Biochemist: Our target is ADP-ribose pyrophosphatase from Gammaproteobacteria, and the binder is a nanobody. Here are the two sequences, each numbered sequentially along its own chain.
Target: MRKTLQKTFSQSDVNILSEKTCYSGFLKIKQFQLKCRLFQGGWSEVFTRELVLRTPGVGVLLYDSKLDKLLMIEQFRIGCLQDDQNGPWALELVAGLIEDGEGSADVARREAEEEAGITLNRLISVCEYYNSPGASSEKLSIYCALIDLSNIEEGIFGLASEAENIRSIIIDRSTAEAAVQSGQINNAMSIIAIQWLALNLHELQHDQ
Starting nanobody: EVQLVESGGGLVQAGGSLRLSCVASGITISGNYMAWYRQPPGNERDWVATIFYDWKLYADSVKGRFTVSRDNAKNTLYLQMNSLEPEDTATYYCWDSDNEIWGQGTLVTVSS

Predicted structure:
């Protein structure tokens, strides 16, 4: 018999004693003093944690099930600056931040138009996950959209007022899968989406 | 002009309730990391509660008694304070982390 996954503690088992801002620029870093329940019983001593405050985000895997092709984007990512092998331009999903008052699906549609020039209809929920929960609040939602790429061309997109310069790229699904294995596609959202697609190919290729 | 204006403070007996408001002008607070702080007489300013999207965090001393909320249509942050104790006596300040501005504060006095 399969066991139910059960966590020991919840939000009620954390006491937040204080909060302050350590840094406030483009990034915001908050510091908390906390106590947590201990697995052996009782409460911990007071300890400090720092949190990089991040707006929640969404990505959408753009898949043509008839051509077996993906549309992805390329853009500069400061986090990859020291990557000698792949350089600081990342191959990614169409993605963006969720503005207040927006649903994640609405953002996926908006970002596809802005970053790829594509209007989406149907979205399939892939997952939600914390990108780096030890230090960041960043929570990401992934969708898959079935699209028709037969008349779509690669292009240049992005908002110059936000220093965005984005190139769209249409590639074979199998090429993207190999790029994940080789490390050319090396961000978590893209890796998760492409591997999810490989696991769900049968259902998606029969879907009209 | 950019400002945060708190209101709703006053004198209340222990066990009572108050609702504080923080109205923003010159900025939009929708989606911002907003917080309530309080400064007890003769003491340092202490963190009380934070709201960021659907996240709500509370200092241990107010957990279960206070609720932070935001009405984006009114550009207003709220603090509902229930089961008030004399130790809650303080000037309460609204803070917008995104714009790095404070309100002028509203005084809450809880009598025994």
């Amino acid at each position: 018999m399969r066991k139910t996954l059960q966590k020991t503690f919840s939000q009620s088992d954390v006491n937040i004693l204080s909060e302050k801002t350590c840094y406030s620029g483009f990034l915001k870093i908050k510091q908390f003093q906390l106590k947590c329940r201990l697995f052996q019983g009782g409460w911990s001593e007071v300890f400090t944690r720092e949190l990089v405050l991040r707006t929640p985000g969404v990505g959408v895997l753009l898949y043509d099930s008839k051509l077996d092709k993906l549309l992805m984007i390329e853009q500069f990512r400061i986090g990859c600056l020291q990557d000698d092998q792949n350089g600081p331009w990342a191959l990614e999903l169409v993605a963006g931040l969720i503005e207040d008052g927006e649903g994640s699906a609405d953002v996926a549609r908006r970002e596809a138009e802005e970053e790829a020039g594509i209007t989406l209809n149907r979205l399939i929920s892939v997952c939600e996950y914390y990108n780096s929960p030890g230090a960041s609040s960043e929570k990401l939602s992934i969708y898959c959209a079935l699209i028709d790429l037969s008349n779509i061309e690669e292009g240049i997109f992005g908002l110059a007022s936000e220093a965005e310069n984005i190139r769209s790229i249409i590639i074979d699904r199998s090429t993207a899968e190999a790029a994940v294995q080789s490390g050319q596609i090396n961000n978590a959202m893209s890796i998760i989406a492409i591997q999810w697609l490989a696991l769900n190919l049968h259902e998606l290729q029969h879907d009209q | 002009e950019v400002q945060l204006v708190e209101s709703g403070g006053g004198l209340v007996q222990a066990g009572g309730s108050l609702r504080l408001s923080c109205v923003a002008s010159g900025i939009t607070i929708s989606g911002n990391y907003m917080a309530w702080y309080r400064q007890p007489p003769g003491n340092e300013r202490d963190w009380v509660a934070t709201i960021f999207y659907d996240w709500k965090l509370y200092a241990d001393s107010v957990k279960g008694r206070f609720t932070v909320s935001r009405d984006n249509a009114k550009n207003t942050l709220y603090l509902q304070m229930n089961s008030l104790e004399p130790e809650d006596t303080a000037t309460y300040y609204c803070w917008d982390s995104d714009n790095e501005i404070w309100g002028q504060g509203t005084l809450v006095t809880v009598s025994s």
How does this starting design sit on the enzyme?

Structural biologist: It lies across a run of target strand residues, V14 to E19, and reaches nearby loops around L53 to P56 and D100. In CDR1, binder Y33 hydrogen-bonds to target E19 and rests against K30 and L53, while S30 and G31 reach D100. In CDR2, F52, Y53, W55 and L57 cover mostly nonpolar ground. In CDR3, S97 hydrogen-bonds to K30 and D98 lies against K28. Framework residues D60 and K63 hold N15, I16 and V14. All of this is modelled: the structures and the binding effects we discuss are computer predictions, not measurements.

Biochemist: Start with CDR2, then. What does F52W do?

Structural biologist: The variant ranks higher than the starting design, so W52 enters the template. F52 touches target L53 and R54; W52 keeps both and adds T55 and S137. The likely reason is size: a larger aromatic side chain covers more of this loop surface.

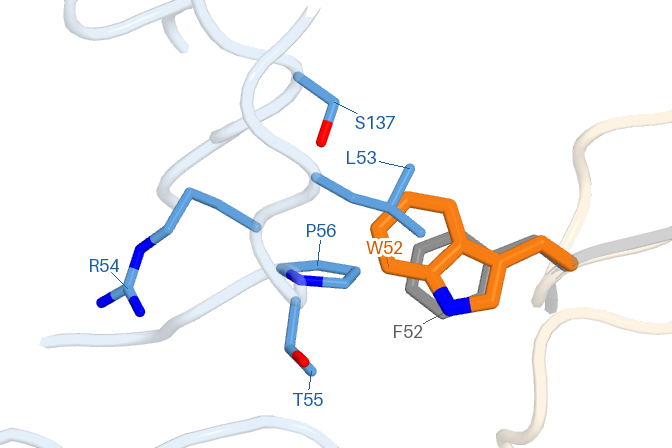
Close-up of F52W, with the old side chain in gray, the new one in orange and target residues L53, R54, T55, P56 and S137 in blue. Only one of the repeated predictions is pictured each time, with dashes for its possible hydrogen bonds; the text counts only contacts that most of the models share.

Biochemist: Next door is Y53, also in CDR2. What if it loses only its hydroxyl, as Y53F?

Structural biologist: Predicted binding is essentially unchanged, and the template keeps Y53. In the template, the Y53 side chain hydrogen-bonds to the backbone of target I98 and lies against T55, P56, E99 and D100. F53 gives up that hydrogen bond and the P56 contact but stays against the other three. The hydroxyl therefore seems to contribute little here.

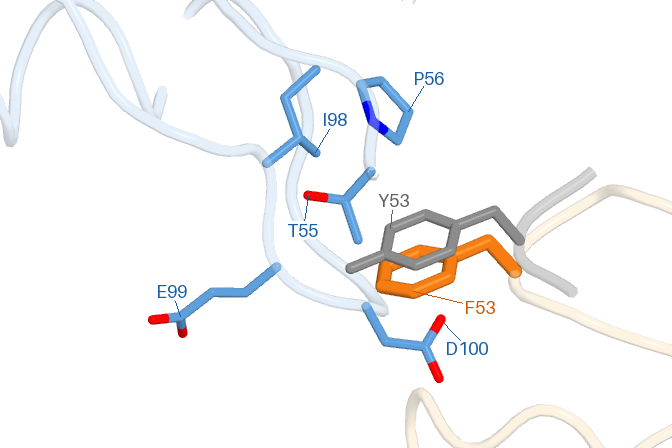
Close-up of Y53F, with target residues T55, P56, I98, E99 and D100.

Biochemist: And a smaller, non-aromatic side chain at the same place, Y53L?

Structural biologist: This one is superior to the template by the score, and L53 is carried forward. That is surprising from its own contacts, because L53 touches only target P56 and D100 and also lacks the I98 hydrogen bond. Elsewhere, binder Y37 and W47 gain hydrogen bonds to E19, which may help, but the contacts don't fully explain the gain.

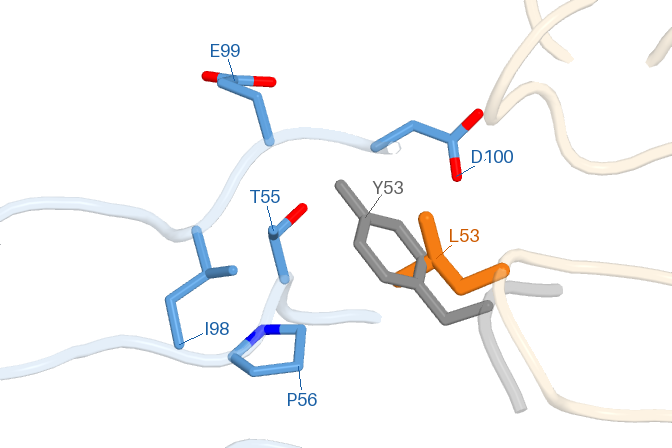
Close-up of Y53L, with target residues T55, P56, I98, E99 and D100.

Biochemist: T50 sits at the start of CDR2. How does T50K compare with the template?

Structural biologist: The two come out level, so T50 stays. T50 hydrogen-bonds to target E19, and K50 replaces that with a salt bridge to the same residue, as opposite charges allow. The modelled binder also settles differently: S30 and G31 lose their hydrogen bonds to D100, while G31 gains one to K28 through its backbone. The new charge pairing may simply be offset by such losses.

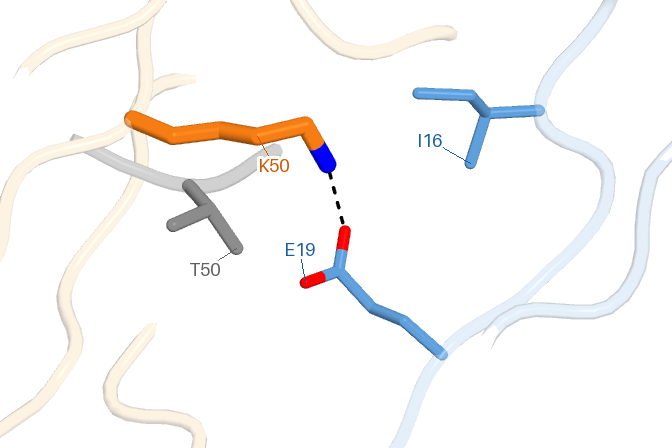
Close-up of T50K, with target residues I16 and E19.

Biochemist: Over to CDR3. What happens with S97D?

Structural biologist: Predicted binding is stronger than the template's, and D97 is kept. S97 makes hydrogen bonds to target K28 and K30. D97 forms salt bridges with both lysines and a hydrogen bond to T21, and its neighbour D98 now pairs with K28 as well. A few contacts by Y37, W52 and L53 disappear. The probable reason is charge: an acid suits a patch with two lysines.

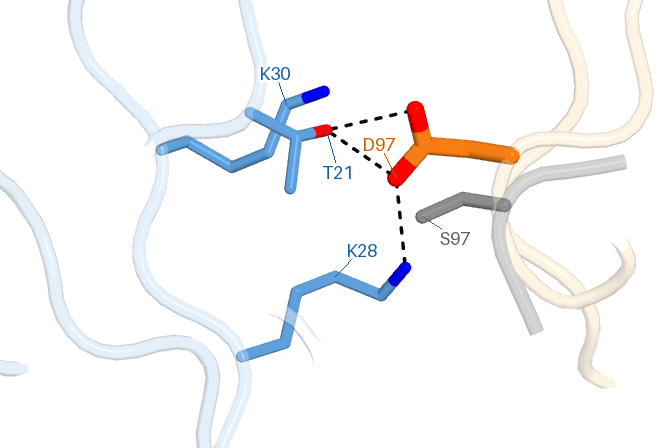
Close-up of S97D, with target residues T21, K28 and K30.

Biochemist: Now a pair: A35S at the end of CDR1 together with Y58F in CDR2. What do they do?

Structural biologist: Nothing noticeable; the variant ranks level with the template, which keeps A35 and Y58. Position 35 makes only marginal contact with target E19, and position 58 only marginal contact with I16, before and after the change. With so little touching the target, small changes in polarity probably have little to act on.

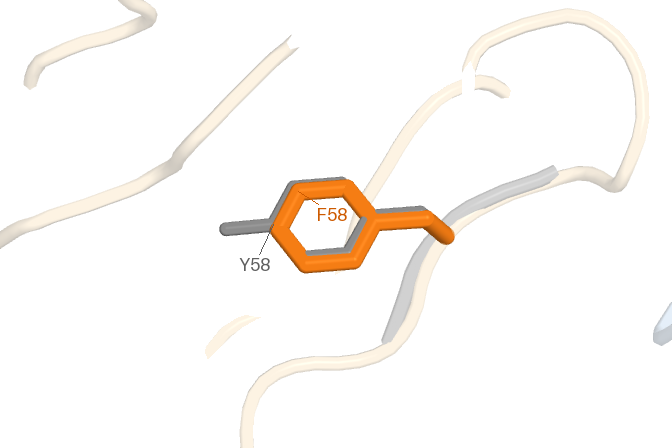
Close-up of Y58F, with no target residue near enough to be drawn.

Biochemist: Y33 in CDR1 is next. What does Y33F do?

Structural biologist: The variant ranks far lower, so Y33 remains in the template. F33 still rests against target E19, K30 and L53, just as Y33 does. What it lacks is the hydrogen bond to E19. A new salt bridge between binder R70 and D100 doesn't make up the difference. Since the ring contacts survive, the lost hydroxyl is the likely cause.

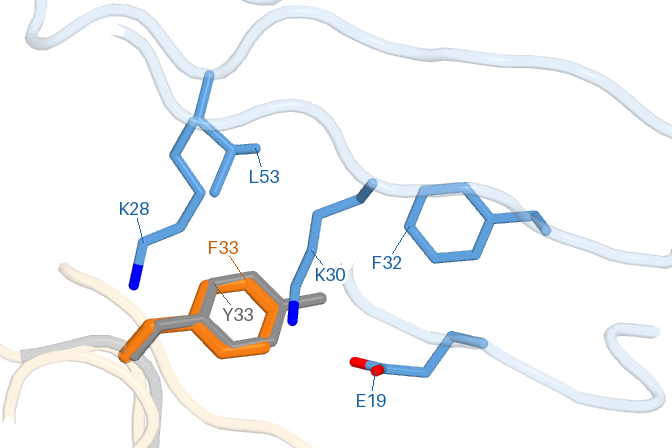
Close-up of Y33F, with target residues E19, K28, K30, F32 and L53.

Biochemist: Could a different polar ring serve there, as in Y33H?

Structural biologist: By the score it is far inferior to the template, and Y33 stays. H33 touches only target K28; the hydrogen bond to E19 and the contacts with E19, K30 and L53 are all gone. Being polar and aromatic is apparently not enough if the side chain doesn't engage E19.

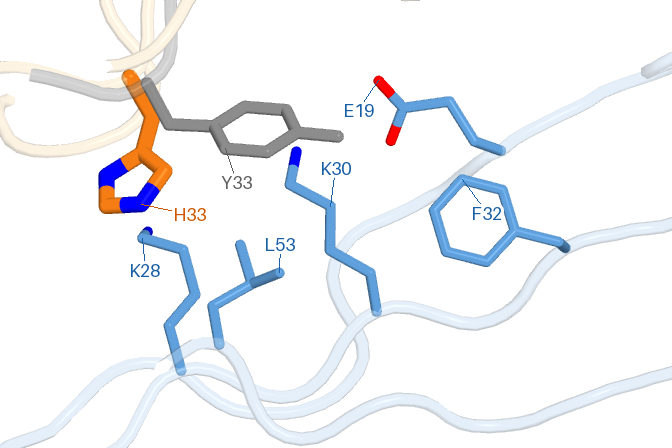
Close-up of Y33H, with target residues E19, K28, K30, F32 and L53.

Biochemist: What about a branched aliphatic side chain, Y33I?

Structural biologist: Predicted binding is much weaker, and the template is unchanged. The model doesn't place this variant reliably, so there are no new contacts worth reading. One thing is certain from the chemistry: isoleucine has no hydroxyl with which to replace tyrosine's hydrogen bond to target E19.

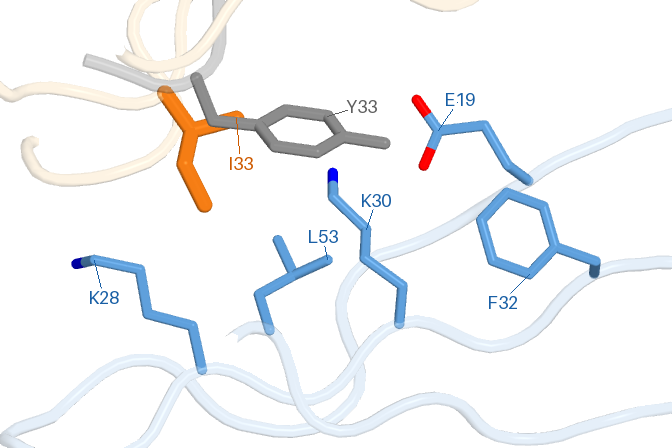
Close-up of Y33I, with target residues E19, K28, K30, F32 and L53.

Biochemist: Here is another pair: S30Q in CDR1 with T50V in CDR2. How do they fare?

Structural biologist: Together they rank far below the template, which retains S30 and T50. Q30 still reaches target D100, by a hydrogen bond to its backbone and by direct contact. V50, however, cannot make T50's side-chain hydrogen bond to E19, and Y33 loses some contact with E19 too. Loss of polarity at position 50 is a plausible culprit, but the two substitutions aren't separated, so neither can be blamed alone.

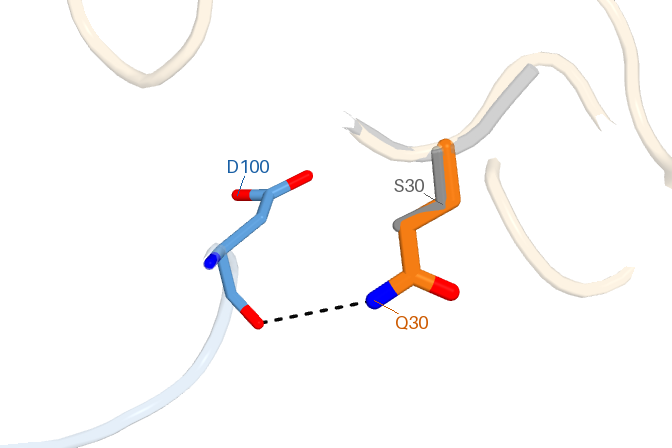
Close-up of S30Q, with target residue D100.

Biochemist: Take N32L in CDR1 and A59W at the end of CDR2, made together. What is the result?

Structural biologist: The pair ranks higher than the template, and both L32 and W59 are carried forward. Position 32 has no steady contact with the target before or after. A59 only grazes target I16, whereas W59 lies against L17, and Y33 adds contact with K28. The larger nonpolar surface at 59 may explain the gain, though L32's share remains unknown.

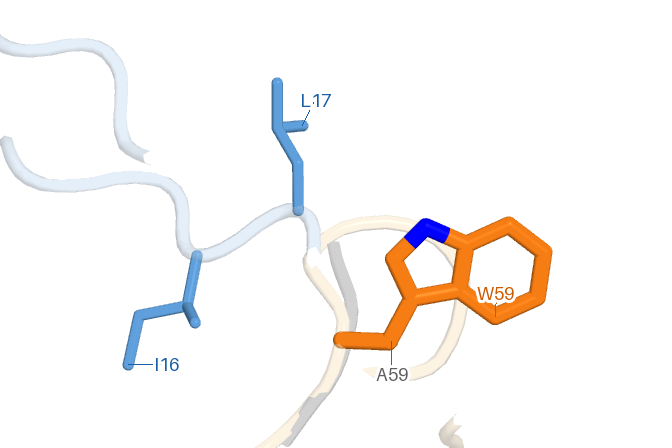
Close-up of A59W, with target residues I16 and L17.

Biochemist: And if both CDR2 tryptophans are cut back at once, W52F with W59A?

Structural biologist: The variant is inferior by the score, so both tryptophans stay. F52 keeps target L53 but loses R54 and T55, while A59 gives up L17. Binder W47 gains a hydrogen bond to E19 without rescuing the ranking. Less aromatic surface is the likely reason, but the cost can't be divided between the two positions.

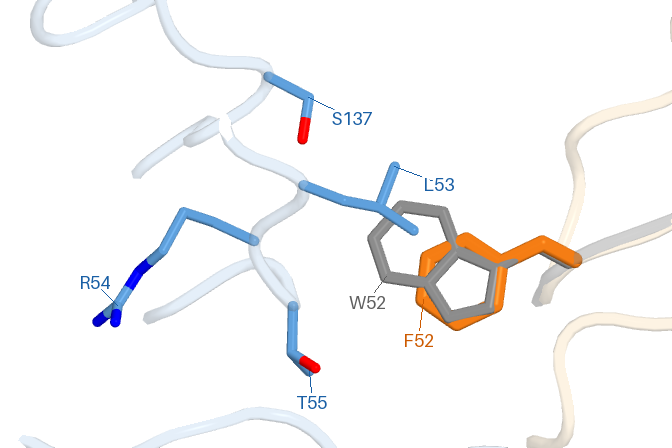
Close-up of W52F, with target residues L53, R54, T55 and S137.

Biochemist: Back to position 33, now in the updated template. How does Y33V do?

Structural biologist: It ranks lower, and Y33 is retained. Y33 now touches target E19, K28, K30 and L53 and hydrogen-bonds to E19; V33 keeps only K28. W47 picks up a hydrogen bond to E19 but loses L17. A small side chain without a hydroxyl presumably can't do tyrosine's job.

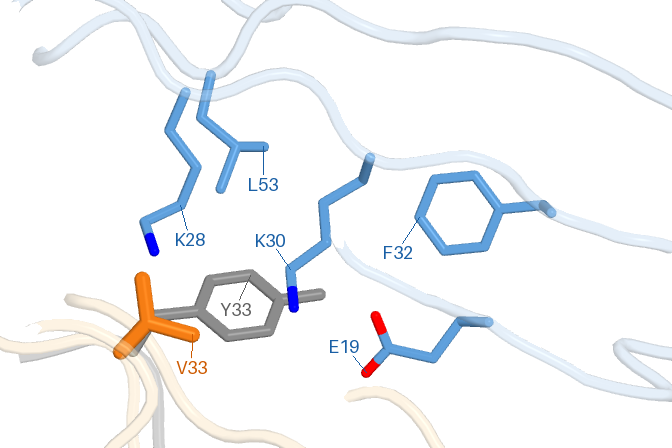
Close-up of Y33V, with target residues E19, K28, K30, F32 and L53.

Biochemist: L57 is in CDR2. What does a long, charged side chain do there, as L57R?

Structural biologist: Predicted binding is far weaker, and L57 stays in the template. R57 still touches target I16 and F32, the same two residues as L57. New polar contacts also appear: W47 with E19, and R70 with D100. The probable problem is putting a positive charge against nonpolar neighbours, which a list of contacts doesn't reveal.

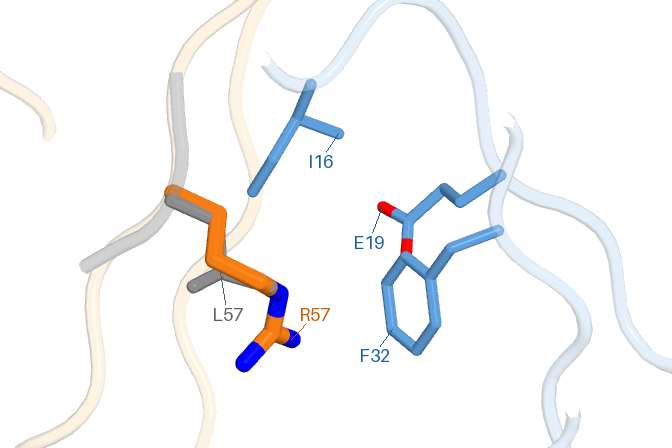
Close-up of L57R, with target residues I16, E19 and F32.

Biochemist: In CDR1, what about G31F combined with Y33F?

Structural biologist: The double variant ranks far lower, leaving G31 and Y33 in place. F31 gains broad contact with target T55, I98, E99 and D100, but G31's backbone hydrogen bond to D100 is lost. F33 again lacks the hydrogen bond to E19. Y33F alone also ranks far lower, in an earlier template, so it probably accounts for much of this; the effect of G31F by itself is unknown.

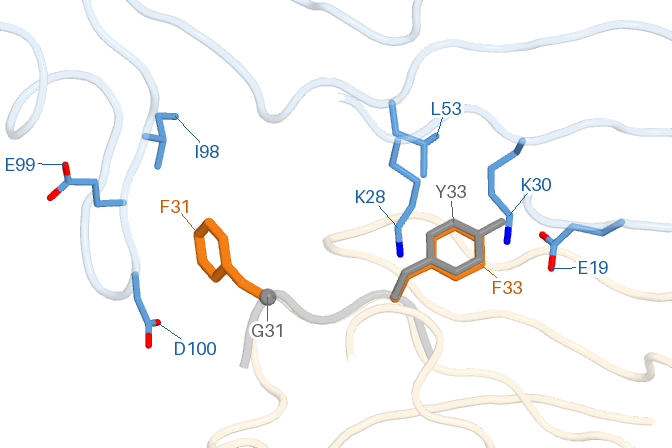
Close-up of Y33F and G31F, with target residues E19, K28, K30, L53, I98, E99 and D100.

Biochemist: And Y58L, in CDR2?

Structural biologist: It ranks about equal to the template, so Y58 stays. Both Y58 and L58 make only marginal contact with target I16. A position this far from the action probably has little influence on predicted binding.

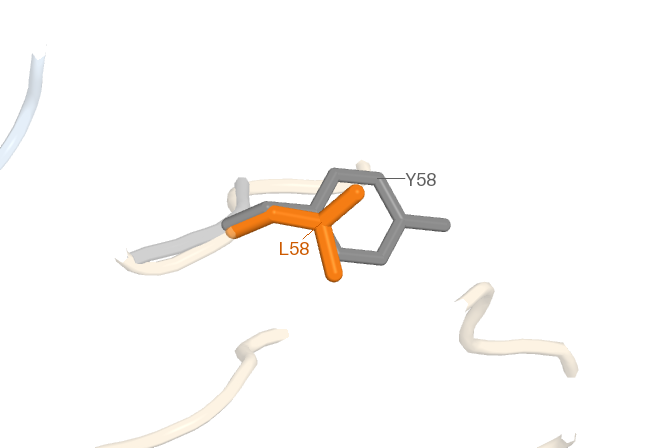
Close-up of Y58L, with no target residue near enough to be drawn.

Biochemist: Which design stands as the overall best?

Structural biologist: The template carrying F52W, Y53L, S97D, N32L and A59W. It ranks far above the starting design, and its modelled interface is confident.
Best design: EVQLVESGGGLVQAGGSLRLSCVASGITISGLYMAWYRQPPGNERDWVATIWLDWKLYWDSVKGRFTVSRDNAKNTLYLQMNSLEPEDTATYYCWDDDNEIWGQGTLVTVSS

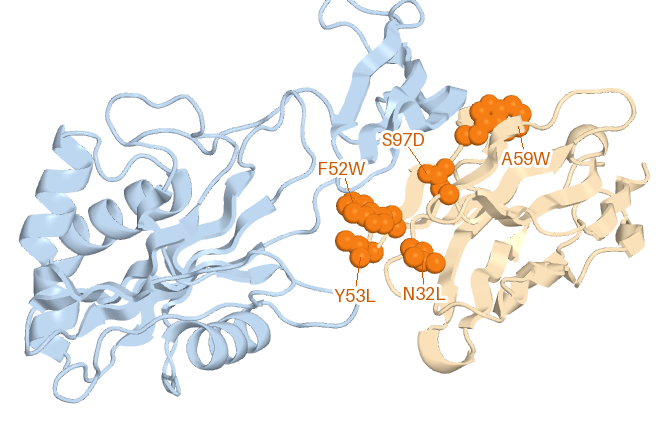
The whole final complex, with the target in pale blue, the binder in pale orange and the side chains that differ from the start as orange spheres.

Biochemist: So what does this target want from a binder?

Structural biologist: The predictions favor these features:

At binder position 33, keep tyrosine. Its hydroxyl reaches target E19 while its ring covers K30 and L53. Phenylalanine, histidine, isoleucine and valine all rank lower.

At 97, use an acid to face K28 and K30; D98 adds to that pairing.

At 52, tryptophan suits the L53 to T55 loop better than phenylalanine. At 53, leucine outranks tyrosine, so a large aromatic isn't needed there.

At 57, keep a nonpolar side chain against I16 and F32, and avoid arginine.

At 59, tryptophan against L17 looks helpful, but it was only ever changed alongside another position.

At 50, threonine and lysine both engage E19 and rank alike. Valine is doubtful, having been tried only with S30Q.

Position 58 tolerates change, so effort is better spent elsewhere. D60 and K63 also hold the target's edge, but they were never varied, so their importance remains open.